User: I have a nanobody designed against the ribonuclease P protein component from Alphaproteobacteria.

Target: MASTCGRLKKRPEFLRVANHGSRSVMRGLVLQSAQRHGEDDDEPRIGFTVSKKVGNAVRRNRARRRLKAIADMLAPELAKAGCDYVIVGRYSAADRPFEKLVSDMRRAFLDPNPQRGRR

Starting nanobody: QVQLQESGGGTVQPGGSLKLSCSAAPEKPKQTKHAGWFRQAPGQEREFVAGILLDWHGRYYADSVKGRFTISRDNAMNAVYLQMNSVKAEDTAVYYCAAMIMEIKRIRETTKYYWGQGTQVTVSS

This is the structural model for those sequences.
Amino acid sequence: MASTCGRLKKRPEFLRVANHGSRSVMRGLVLQSAQRHGEDDDEPRIGFTVSKKVGNAVRRNRARRRLKAIADMLAPELAKAGCDYVIVGRYSAADRPFEKLVSDMRRAFLDPNPQRGRR
Amino acid sequence: QVQLQESGGGTVQPGGSLKLSCSAAPEKPKQTKHAGWFRQAPGQEREFVAGILLDWHGRYYADSVKGRFTISRDNAMNAVYLQMNSVKAEDTAVYYCAAMIMEIKRIRETTKYYWGQGTQVTVSS
Repeated sequence: MASTCGRLKKRPEFLRVANHGSRSVMRGLVLQSAQRHGEDDDEPRIGFTVSKKVGNAVRRNRARRRLKAIADMLAPELAKAGCDYVIVGRYSAADRPFEKLVSDMRRAFLDPNPQRGRR
Repeated sequence: QVQLQESGGGTVQPGGSLKLSCSAAPEKPKQTKHAGWFRQAPGQEREFVAGILLDWHGRYYADSVKGRFTISRDNAMNAVYLQMNSVKAEDTAVYYCAAMIMEIKRIRETTKYYWGQGTQVTVSS
């Protein structure tokens, strides 16, 4: 048996999630989440960006690789069908202990909109 | 066509140990980037347990099993293992191994997951 998780790559895809999605902010990353509507494909999709504050290209590539590996690991449990996600690496994403970065991502996926309004 | 097969499940008392094995036949997919263990208890969704990066040699664990479970591999046998120590009642579940391959579609990278059929672990006093 097999399942899949796609990658967001195009700027309009990232902008839609940023503009219409929810945000969950963790020490090592920000998770943006948005449900797709009217599409036949319900494959969850995840895109990655890394803040310029992480550092030079080498450090940003390291952060991206770490976040991608963790997302591949967690997506089967936590990524919802029909949803797009953007993971934004924060300044600590290249250096934060790997298990803590895993915990950040897991918590973000479990509570993707922690700032919901009251009522 | 790759087939994953788990073994080593069974009944164990709280505090006890089990070792699960996962093998690929005829061999692991050539572009496997990660392998891991997941579990599913009755009435619950599938949960990540432990993962190993095959090209990077990193290991990761869910908080609920950290310090008690260890993931490992044997390149000679093309196998991945989960050592379960100090087991608790909440560890009762069907355990699945998975292999994770990146496919490159024309316009999109995709992670494809190959799953085993599962092995039951039951923790009972």

How does it sit on the target?

Advisor: Its CDR3 loop runs along the target's N-terminal segment, with Glu109, Thr111, Tyr113 and the adjoining framework residue Trp115 making backbone hydrogen bonds to the target's Arg7, Cys5, Ser3 and Met1, respectively. The nanobody's His34, Phe38, Phe48, Leu53, Trp56 and Tyr60 cover a helical face that includes the target's Ala69, Asp72, Met73, Pro76 and Phe98.

All structures and binding outcomes here come from computation, and none has been measured. Numbering is sequential along each chain and follows no antibody scheme.

User: What happens on changing the nanobody's tyrosine 114 to tryptophan?

Advisor: Predicted binding is about the same. Either ring at this CDR3 position only grazes the target's Met1, so the larger one seems to have little to work with. Tyr114 stays.

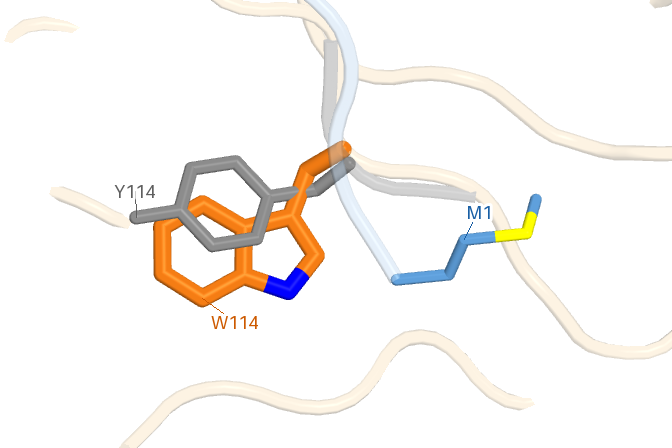
Tyrosine 114 to tryptophan near the target's Met1, with the old side chain gray, the new one orange and the target's residues blue. Each close-up shows one of several predicted models, with close polar atoms joined by dashes; the text goes by what most predictions agree on, which may be fewer bonds.

User: And its neighbor, tyrosine 113 to leucine?

Advisor: This substitution is predicted to diminish binding sharply. Besides pairing with the target's strand, Tyr113 rests against target residues Ser3, Thr4, Asp72 and Pro76 and hydrogen-bonds to the backbone of Asp72. Leucine has neither the ring nor the hydroxyl, so it probably cannot link strand and helix. The mutant cannot be placed reliably on the target and is dropped.

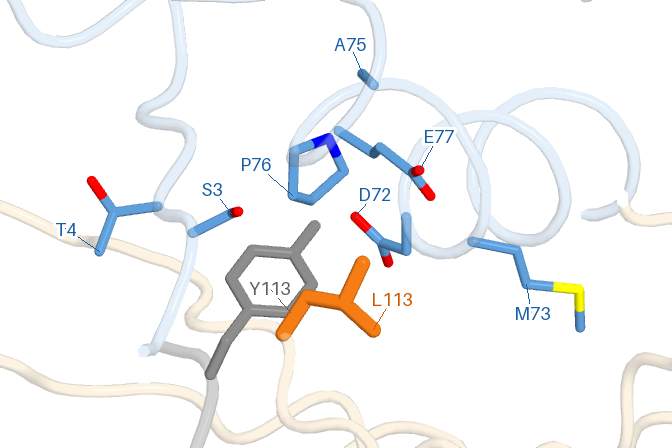
Tyrosine 113 to leucine, with target residues including Ser3, Thr4, Asp72 and Pro76.

User: What about leucine 53 to methionine, in CDR2?

Advisor: It leaves predicted binding essentially unchanged. Both side chains lie against the target's Ala69, and one medium-sized hydrophobic residue apparently covers it as well as the other. Leu53 is retained.

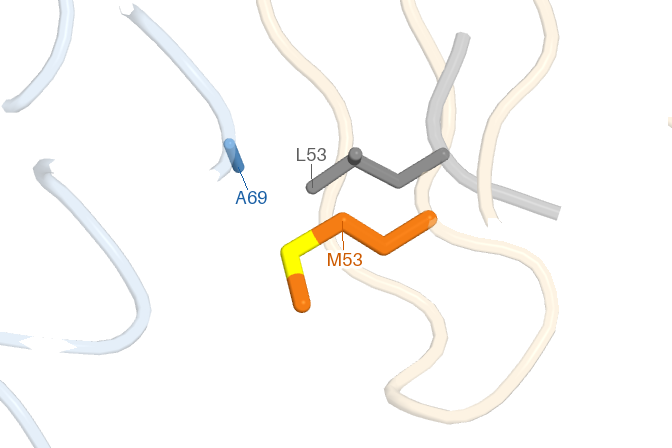
Leucine 53 to methionine beside the target's Ala69.

User: How does histidine 34 to lysine fare?

Advisor: The mutant is predicted to bind more weakly. His34, in CDR1, touches the target's Ala69 and Asp72 and hydrogen-bonds to the latter. Lysine keeps both neighbors and forms a salt bridge with Asp72, but the nanobody's Lys66 loses its packing and salt bridge with the target's Glu99. The new charge pair may not repay that loss. The starting sequence remains the best design so far.

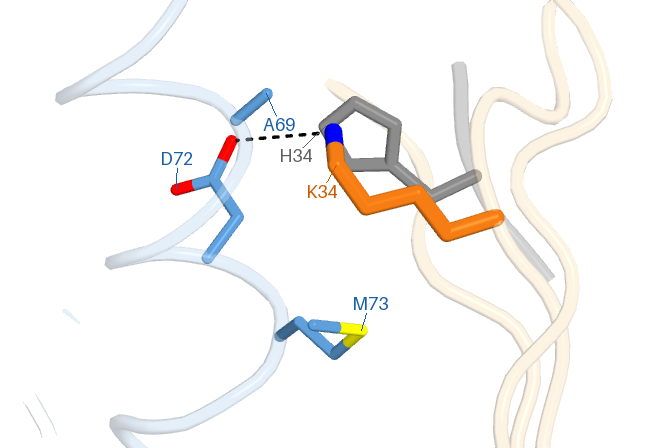
Histidine 34 to lysine, with the target's Ala69, Asp72 and Met73.

User: What does tyrosine 113 to aspartate do?

Advisor: It is predicted to diminish binding greatly and is discarded. There is no dependable model of its contacts, but aspartate removes the ring that lies on the target's Pro76 and would plausibly bring a negative charge near the target's Asp72.

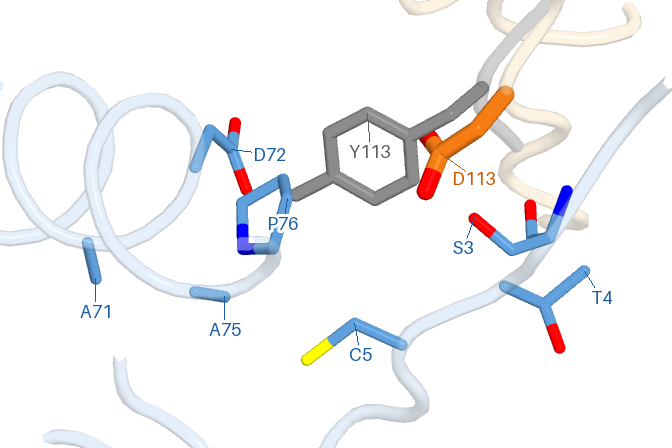
Tyrosine 113 to aspartate, laid onto the earlier design's pose near the target's Ser3, Asp72 and Pro76.

User: And lysine 105 to methionine?

Advisor: Predicted binding holds steady. Lys105, in CDR3, only brushes the target's Glu43, and methionine makes no lasting contact, so the charge here seems to matter little. The starting design stands.

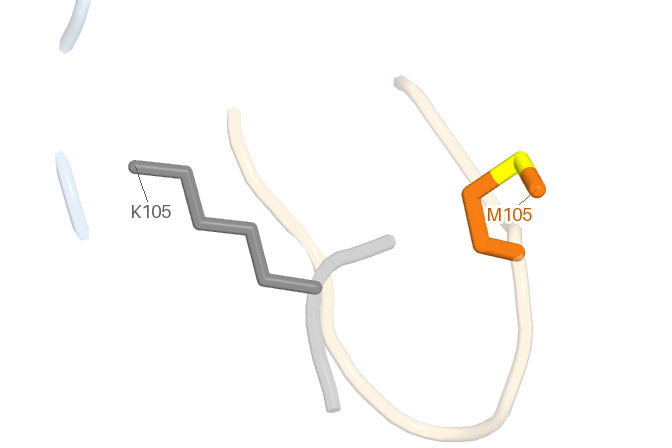
Lysine 105 to methionine, with the old binder laid onto the new pose and no target residue close enough to draw.

User: What comes of changing histidine 34 to phenylalanine?

Advisor: This is predicted to boost binding. The position gives up its contacts with the target's Ala69 and Asp72, including the hydrogen bond, and settles against the target's Met73, a nonpolar partner that likely suits the ring.

Elsewhere, the nanobody's Phe48 and Met100 gain packing against the target's Glu77 and Asp72, respectively, and Ile107 gains a backbone hydrogen bond to the target's Lys9. The nanobody's Arg108 also moves away from the target's like-charged Arg45. These shifts may contribute, and the Phe34 mutant becomes the best design so far.

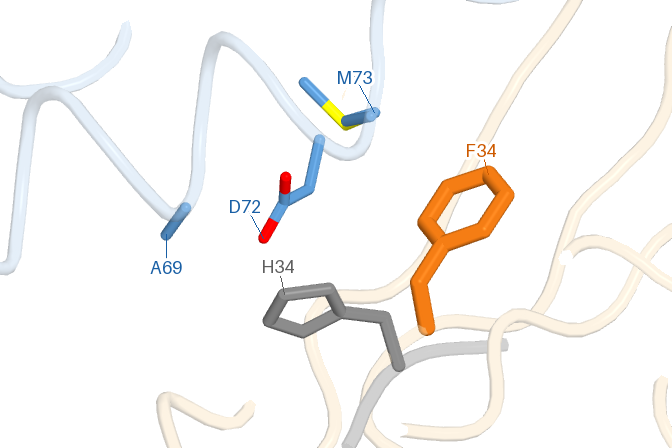
Histidine 34 to phenylalanine, with the target's Ala69, Asp72 and Met73.

User: With Phe34 in place, what about tyrosine 113 to leucine?

Advisor: Again the mutant is predicted to bind far more weakly. In this design Tyr113 still lies against the target's Asp72 and Pro76 and bonds to the Asp72 backbone, while leucine yields no trustworthy arrangement. Phe34 apparently cannot compensate, so the tyrosine stays.

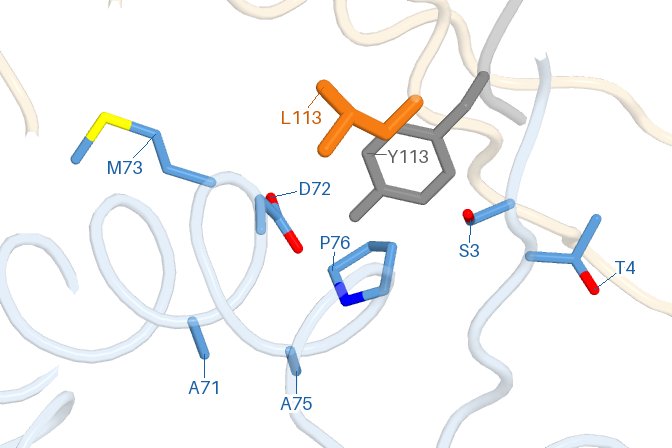
Tyrosine 113 to leucine, with target residues including Ser3, Asp72, Met73 and Pro76.

User: And phenylalanine 34 to leucine?

Advisor: In this design, it is predicted to diminish binding steeply. Leucine touches the target's Met73 just as phenylalanine does, although the backbone hydrogen bond from Ile107 to the target's Lys9 disappears. The contacts do not fully explain so large a drop. Phe34 is kept.

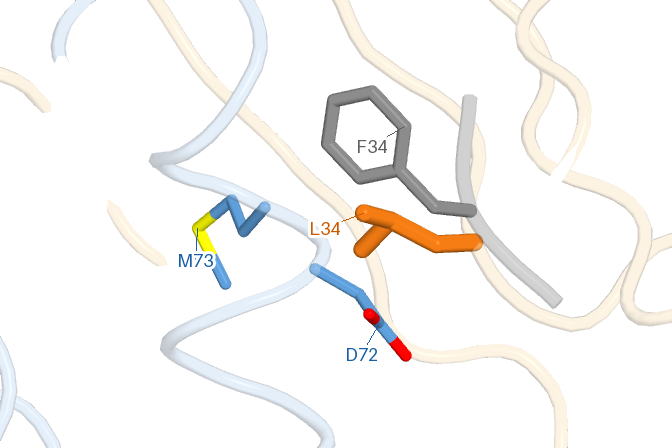
Phenylalanine 34 to leucine beside the target's Asp72 and Met73.

User: How about tyrosine 60 to tryptophan?

Advisor: Weaker binding is predicted. Tyr60, in CDR2, sits against the target's Met73 and Phe98. Tryptophan keeps both and reaches the target's Glu99, but Ile107 loses its bond to the target's Lys9, and Tyr113 its packing on the target's Asp72. The bigger ring may nudge the rest of the interface out of place, and it is not carried forward.

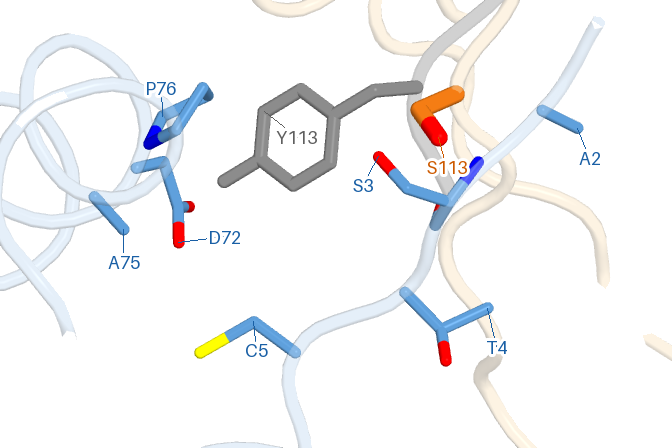
Tyrosine 113 to serine, laid onto the earlier design's pose near the target's Ser3, Asp72 and Pro76.

User: And tyrosine 113 to serine, also made from the Phe34 design?

Advisor: That mutant is predicted to bind much more weakly, and its placement is uncertain. Serine has a hydroxyl, but is probably too short to reach the backbone of the target's Asp72 or cover its Pro76. Tyr113 stays, as does Tyr60.

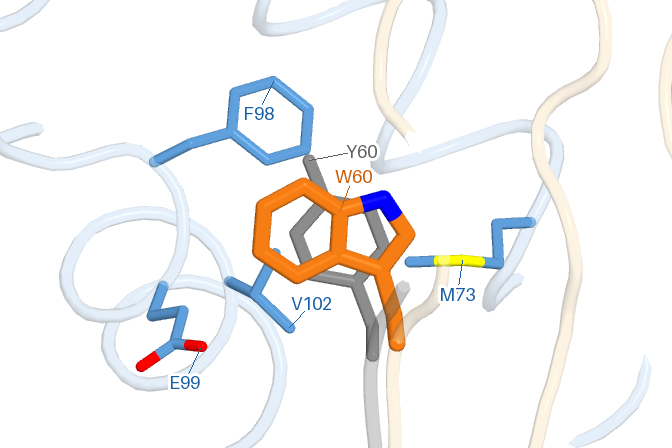
Tyrosine 60 to tryptophan, with the target's Met73, Phe98, Glu99 and Val102.

User: What does tyrosine 114 to serine do?

Advisor: It is predicted to diminish binding. Tyr114 only skims the target's Met1 and Ala2, and serine has no stable contact. However, Lys112 comes off the target's Thr4, while Trp115 and Ile107 lose hydrogen bonds to the target's Ser3 and Lys9. Since tryptophan is tolerated in the starting design, a large ring here may support the loop's shape. Tyr114 remains.

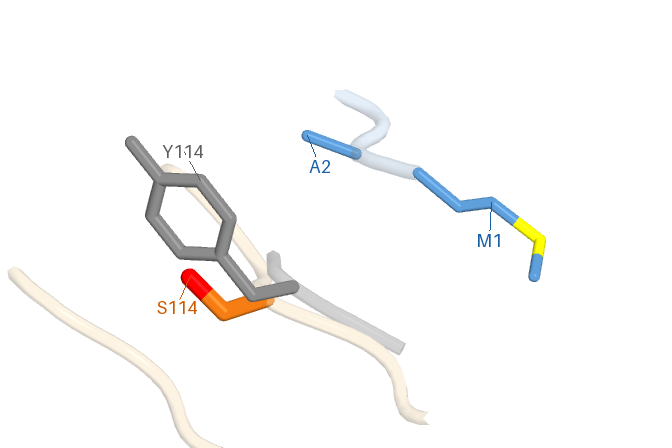
Tyrosine 114 to serine near the target's Met1 and Ala2.

User: And threonine 110 to isoleucine?

Advisor: The prediction is for little change. Thr110, in CDR3, rests on the target's Thr4, whereas isoleucine makes only glancing contact with target residues Thr4, Cys5, Gly6 and Glu43. Ile107 loses its bond to the target's Lys9 here too, which suggests that this loss alone does not explain the earlier drops. The best design so far keeps threonine.

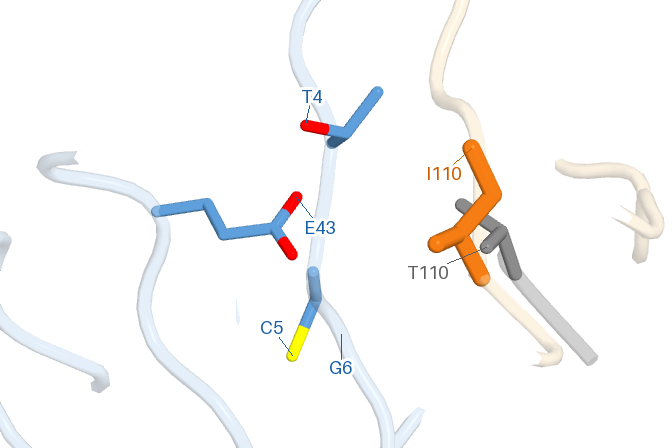
Threonine 110 to isoleucine, with the target's Thr4, Cys5, Gly6 and Glu43.

User: What about lysine 112 to asparagine?

Advisor: This mutant is predicted to bind more weakly. Lysine's long side chain lies against the target's Thr4, while the shorter asparagine hardly reaches it or Ser3. Glu109 also loses its salt bridge to the target's Arg7, and Trp115 its packing on the target's Ala2, suggesting a looser fit along CDR3. Lys112 is retained.

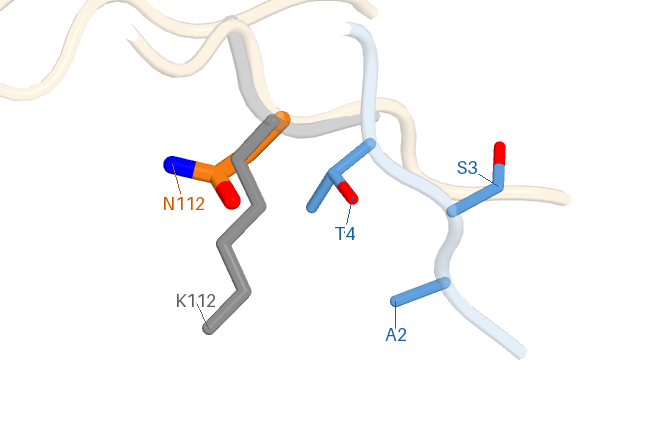
Lysine 112 to asparagine beside the target's Ala2, Ser3 and Thr4.

User: How does methionine 102 to lysine fare?

Advisor: The substitution is predicted to boost binding. Met102, in CDR3, has no consistent contact with the target, but lysine forms a salt bridge with the target's Asp72. Unlike lysine at position 34, it adds this pairing without costing other contacts, which probably explains the gain. The best design so far now carries Phe34 and Lys102.

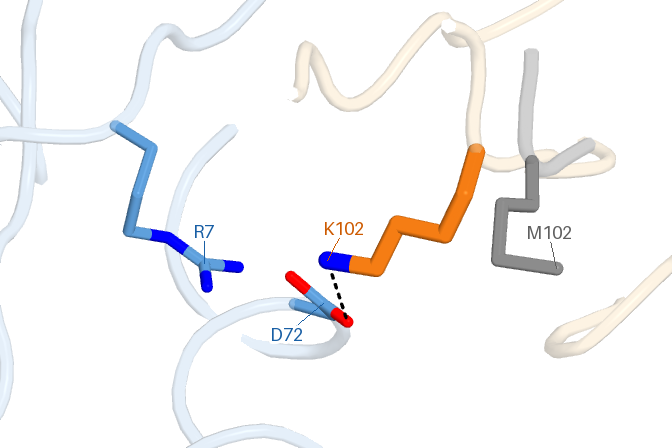
Methionine 102 to lysine, with the target's Arg7 and Asp72.

User: From there, what about threonine 110 to leucine?

Advisor: Predicted binding is much the same. Packing on the target's Thr4 gives way to faint contacts with its Cys5, Gly6 and Glu43, and Thr111 loses its hydrogen bond to the target's Asp72. As with isoleucine, extra hydrophobic bulk seems to offer nothing, so Thr110 stays.

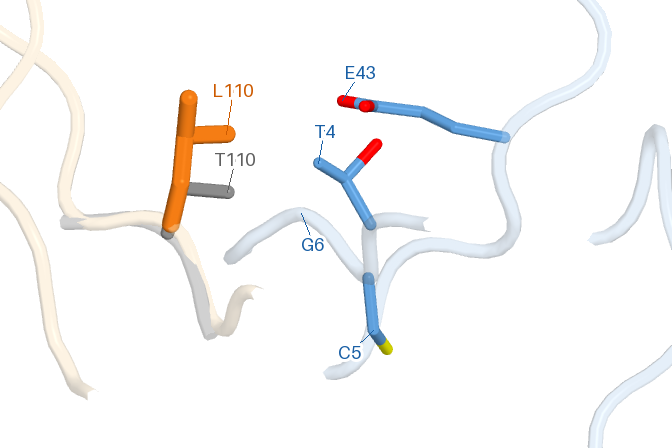
Threonine 110 to leucine, with the target's Thr4, Cys5, Gly6 and Glu43.

User: And threonine 111 to tyrosine?

Advisor: It is predicted to diminish binding severely. Thr111 pairs backbone to backbone with the target's Cys5 and hydrogen-bonds to its Asp72. Tyrosine does neither and merely grazes the target's Thr4. The salt bridges from Lys102 and Glu109 to the target's Asp72 and Arg7 also go, as does Phe48's contact with the target's Leu74. The ring is probably too bulky for this spot, and the mutant is set aside.

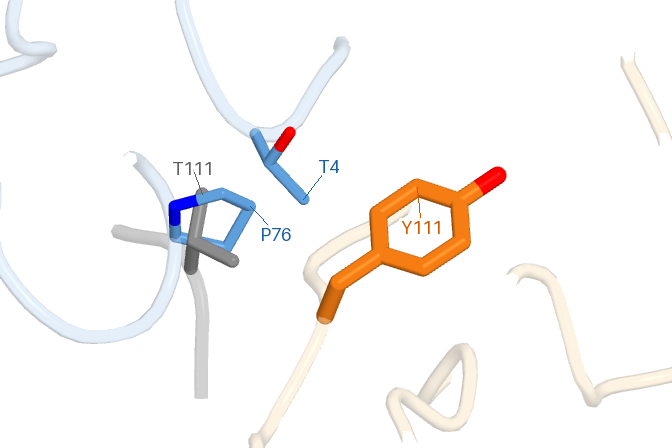
Threonine 111 to tyrosine, with the old binder laid onto the new pose near the target's Thr4 and Pro76.

User: With Lys102 present, what does phenylalanine 34 to leucine do?

Advisor: This time the mutant is predicted to bind more tightly, and it becomes the best design so far. Both side chains lean on the target's Met73. Thr111 loses its hydrogen bond to the target's Asp72, while Ile107 keeps its bond to the target's Lys9.

The same substitution is strongly unfavorable in the predictions with Met102, so its effect appears to depend on position 102. Perhaps the Lys102 salt bridge steadies the region enough to suit a smaller side chain, but the contacts do not settle the reason.

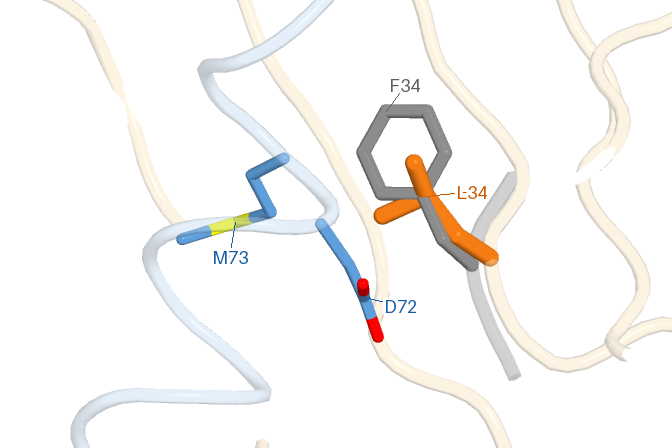
Phenylalanine 34 to leucine, with the target's Asp72 and Met73.

User: Which design is best overall?

Advisor: It has two substitutions relative to the start, histidine 34 to leucine and methionine 102 to lysine. It is predicted to bind far more tightly than the starting nanobody, with a confidently modelled interface.

Final nanobody: QVQLQESGGGTVQPGGSLKLSCSAAPEKPKQTKLAGWFRQAPGQEREFVAGILLDWHGRYYADSVKGRFTISRDNAMNAVYLQMNSVKAEDTAVYYCAAMIKEIKRIRETTKYYWGQGTQVTVSS

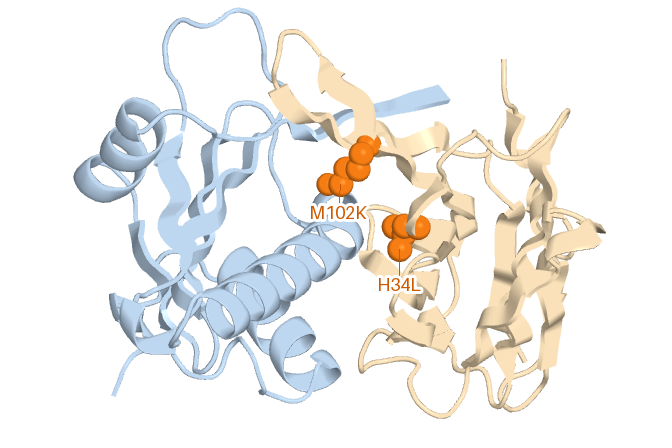
The whole final complex, with the target pale blue, the binder pale orange and the changed side chains, Leu34 and Lys102, as orange spheres.

User: What does this target want from a binder?

Advisor: The predictions favor a binder that pairs with the target's N-terminal backbone through positions 109, 111, 113 and 115 while covering the neighboring helices. They favor tyrosine at 113, whose ring and hydroxyl reach the helix, and a compact residue such as threonine at 111, whose hydrogen bond to the target's Asp72 seems dispensable. A long side chain at 112 and an aromatic one at 114 appear to support that stretch.

On the helical face, they favor lysine at 102 to meet the target's Asp72 and a hydrophobic residue at 34 against its Met73, with leucine preferred over phenylalanine only alongside Lys102. The binder's Phe38, Phe48, Leu53, Trp56 and Tyr60 supply the surrounding packing, and positions 53, 105 and 110 tolerate the substitutions tried.

The predictions argue against leucine, aspartate or serine at 113, tyrosine at 111, asparagine at 112, serine at 114, tryptophan at 60 and lysine at 34.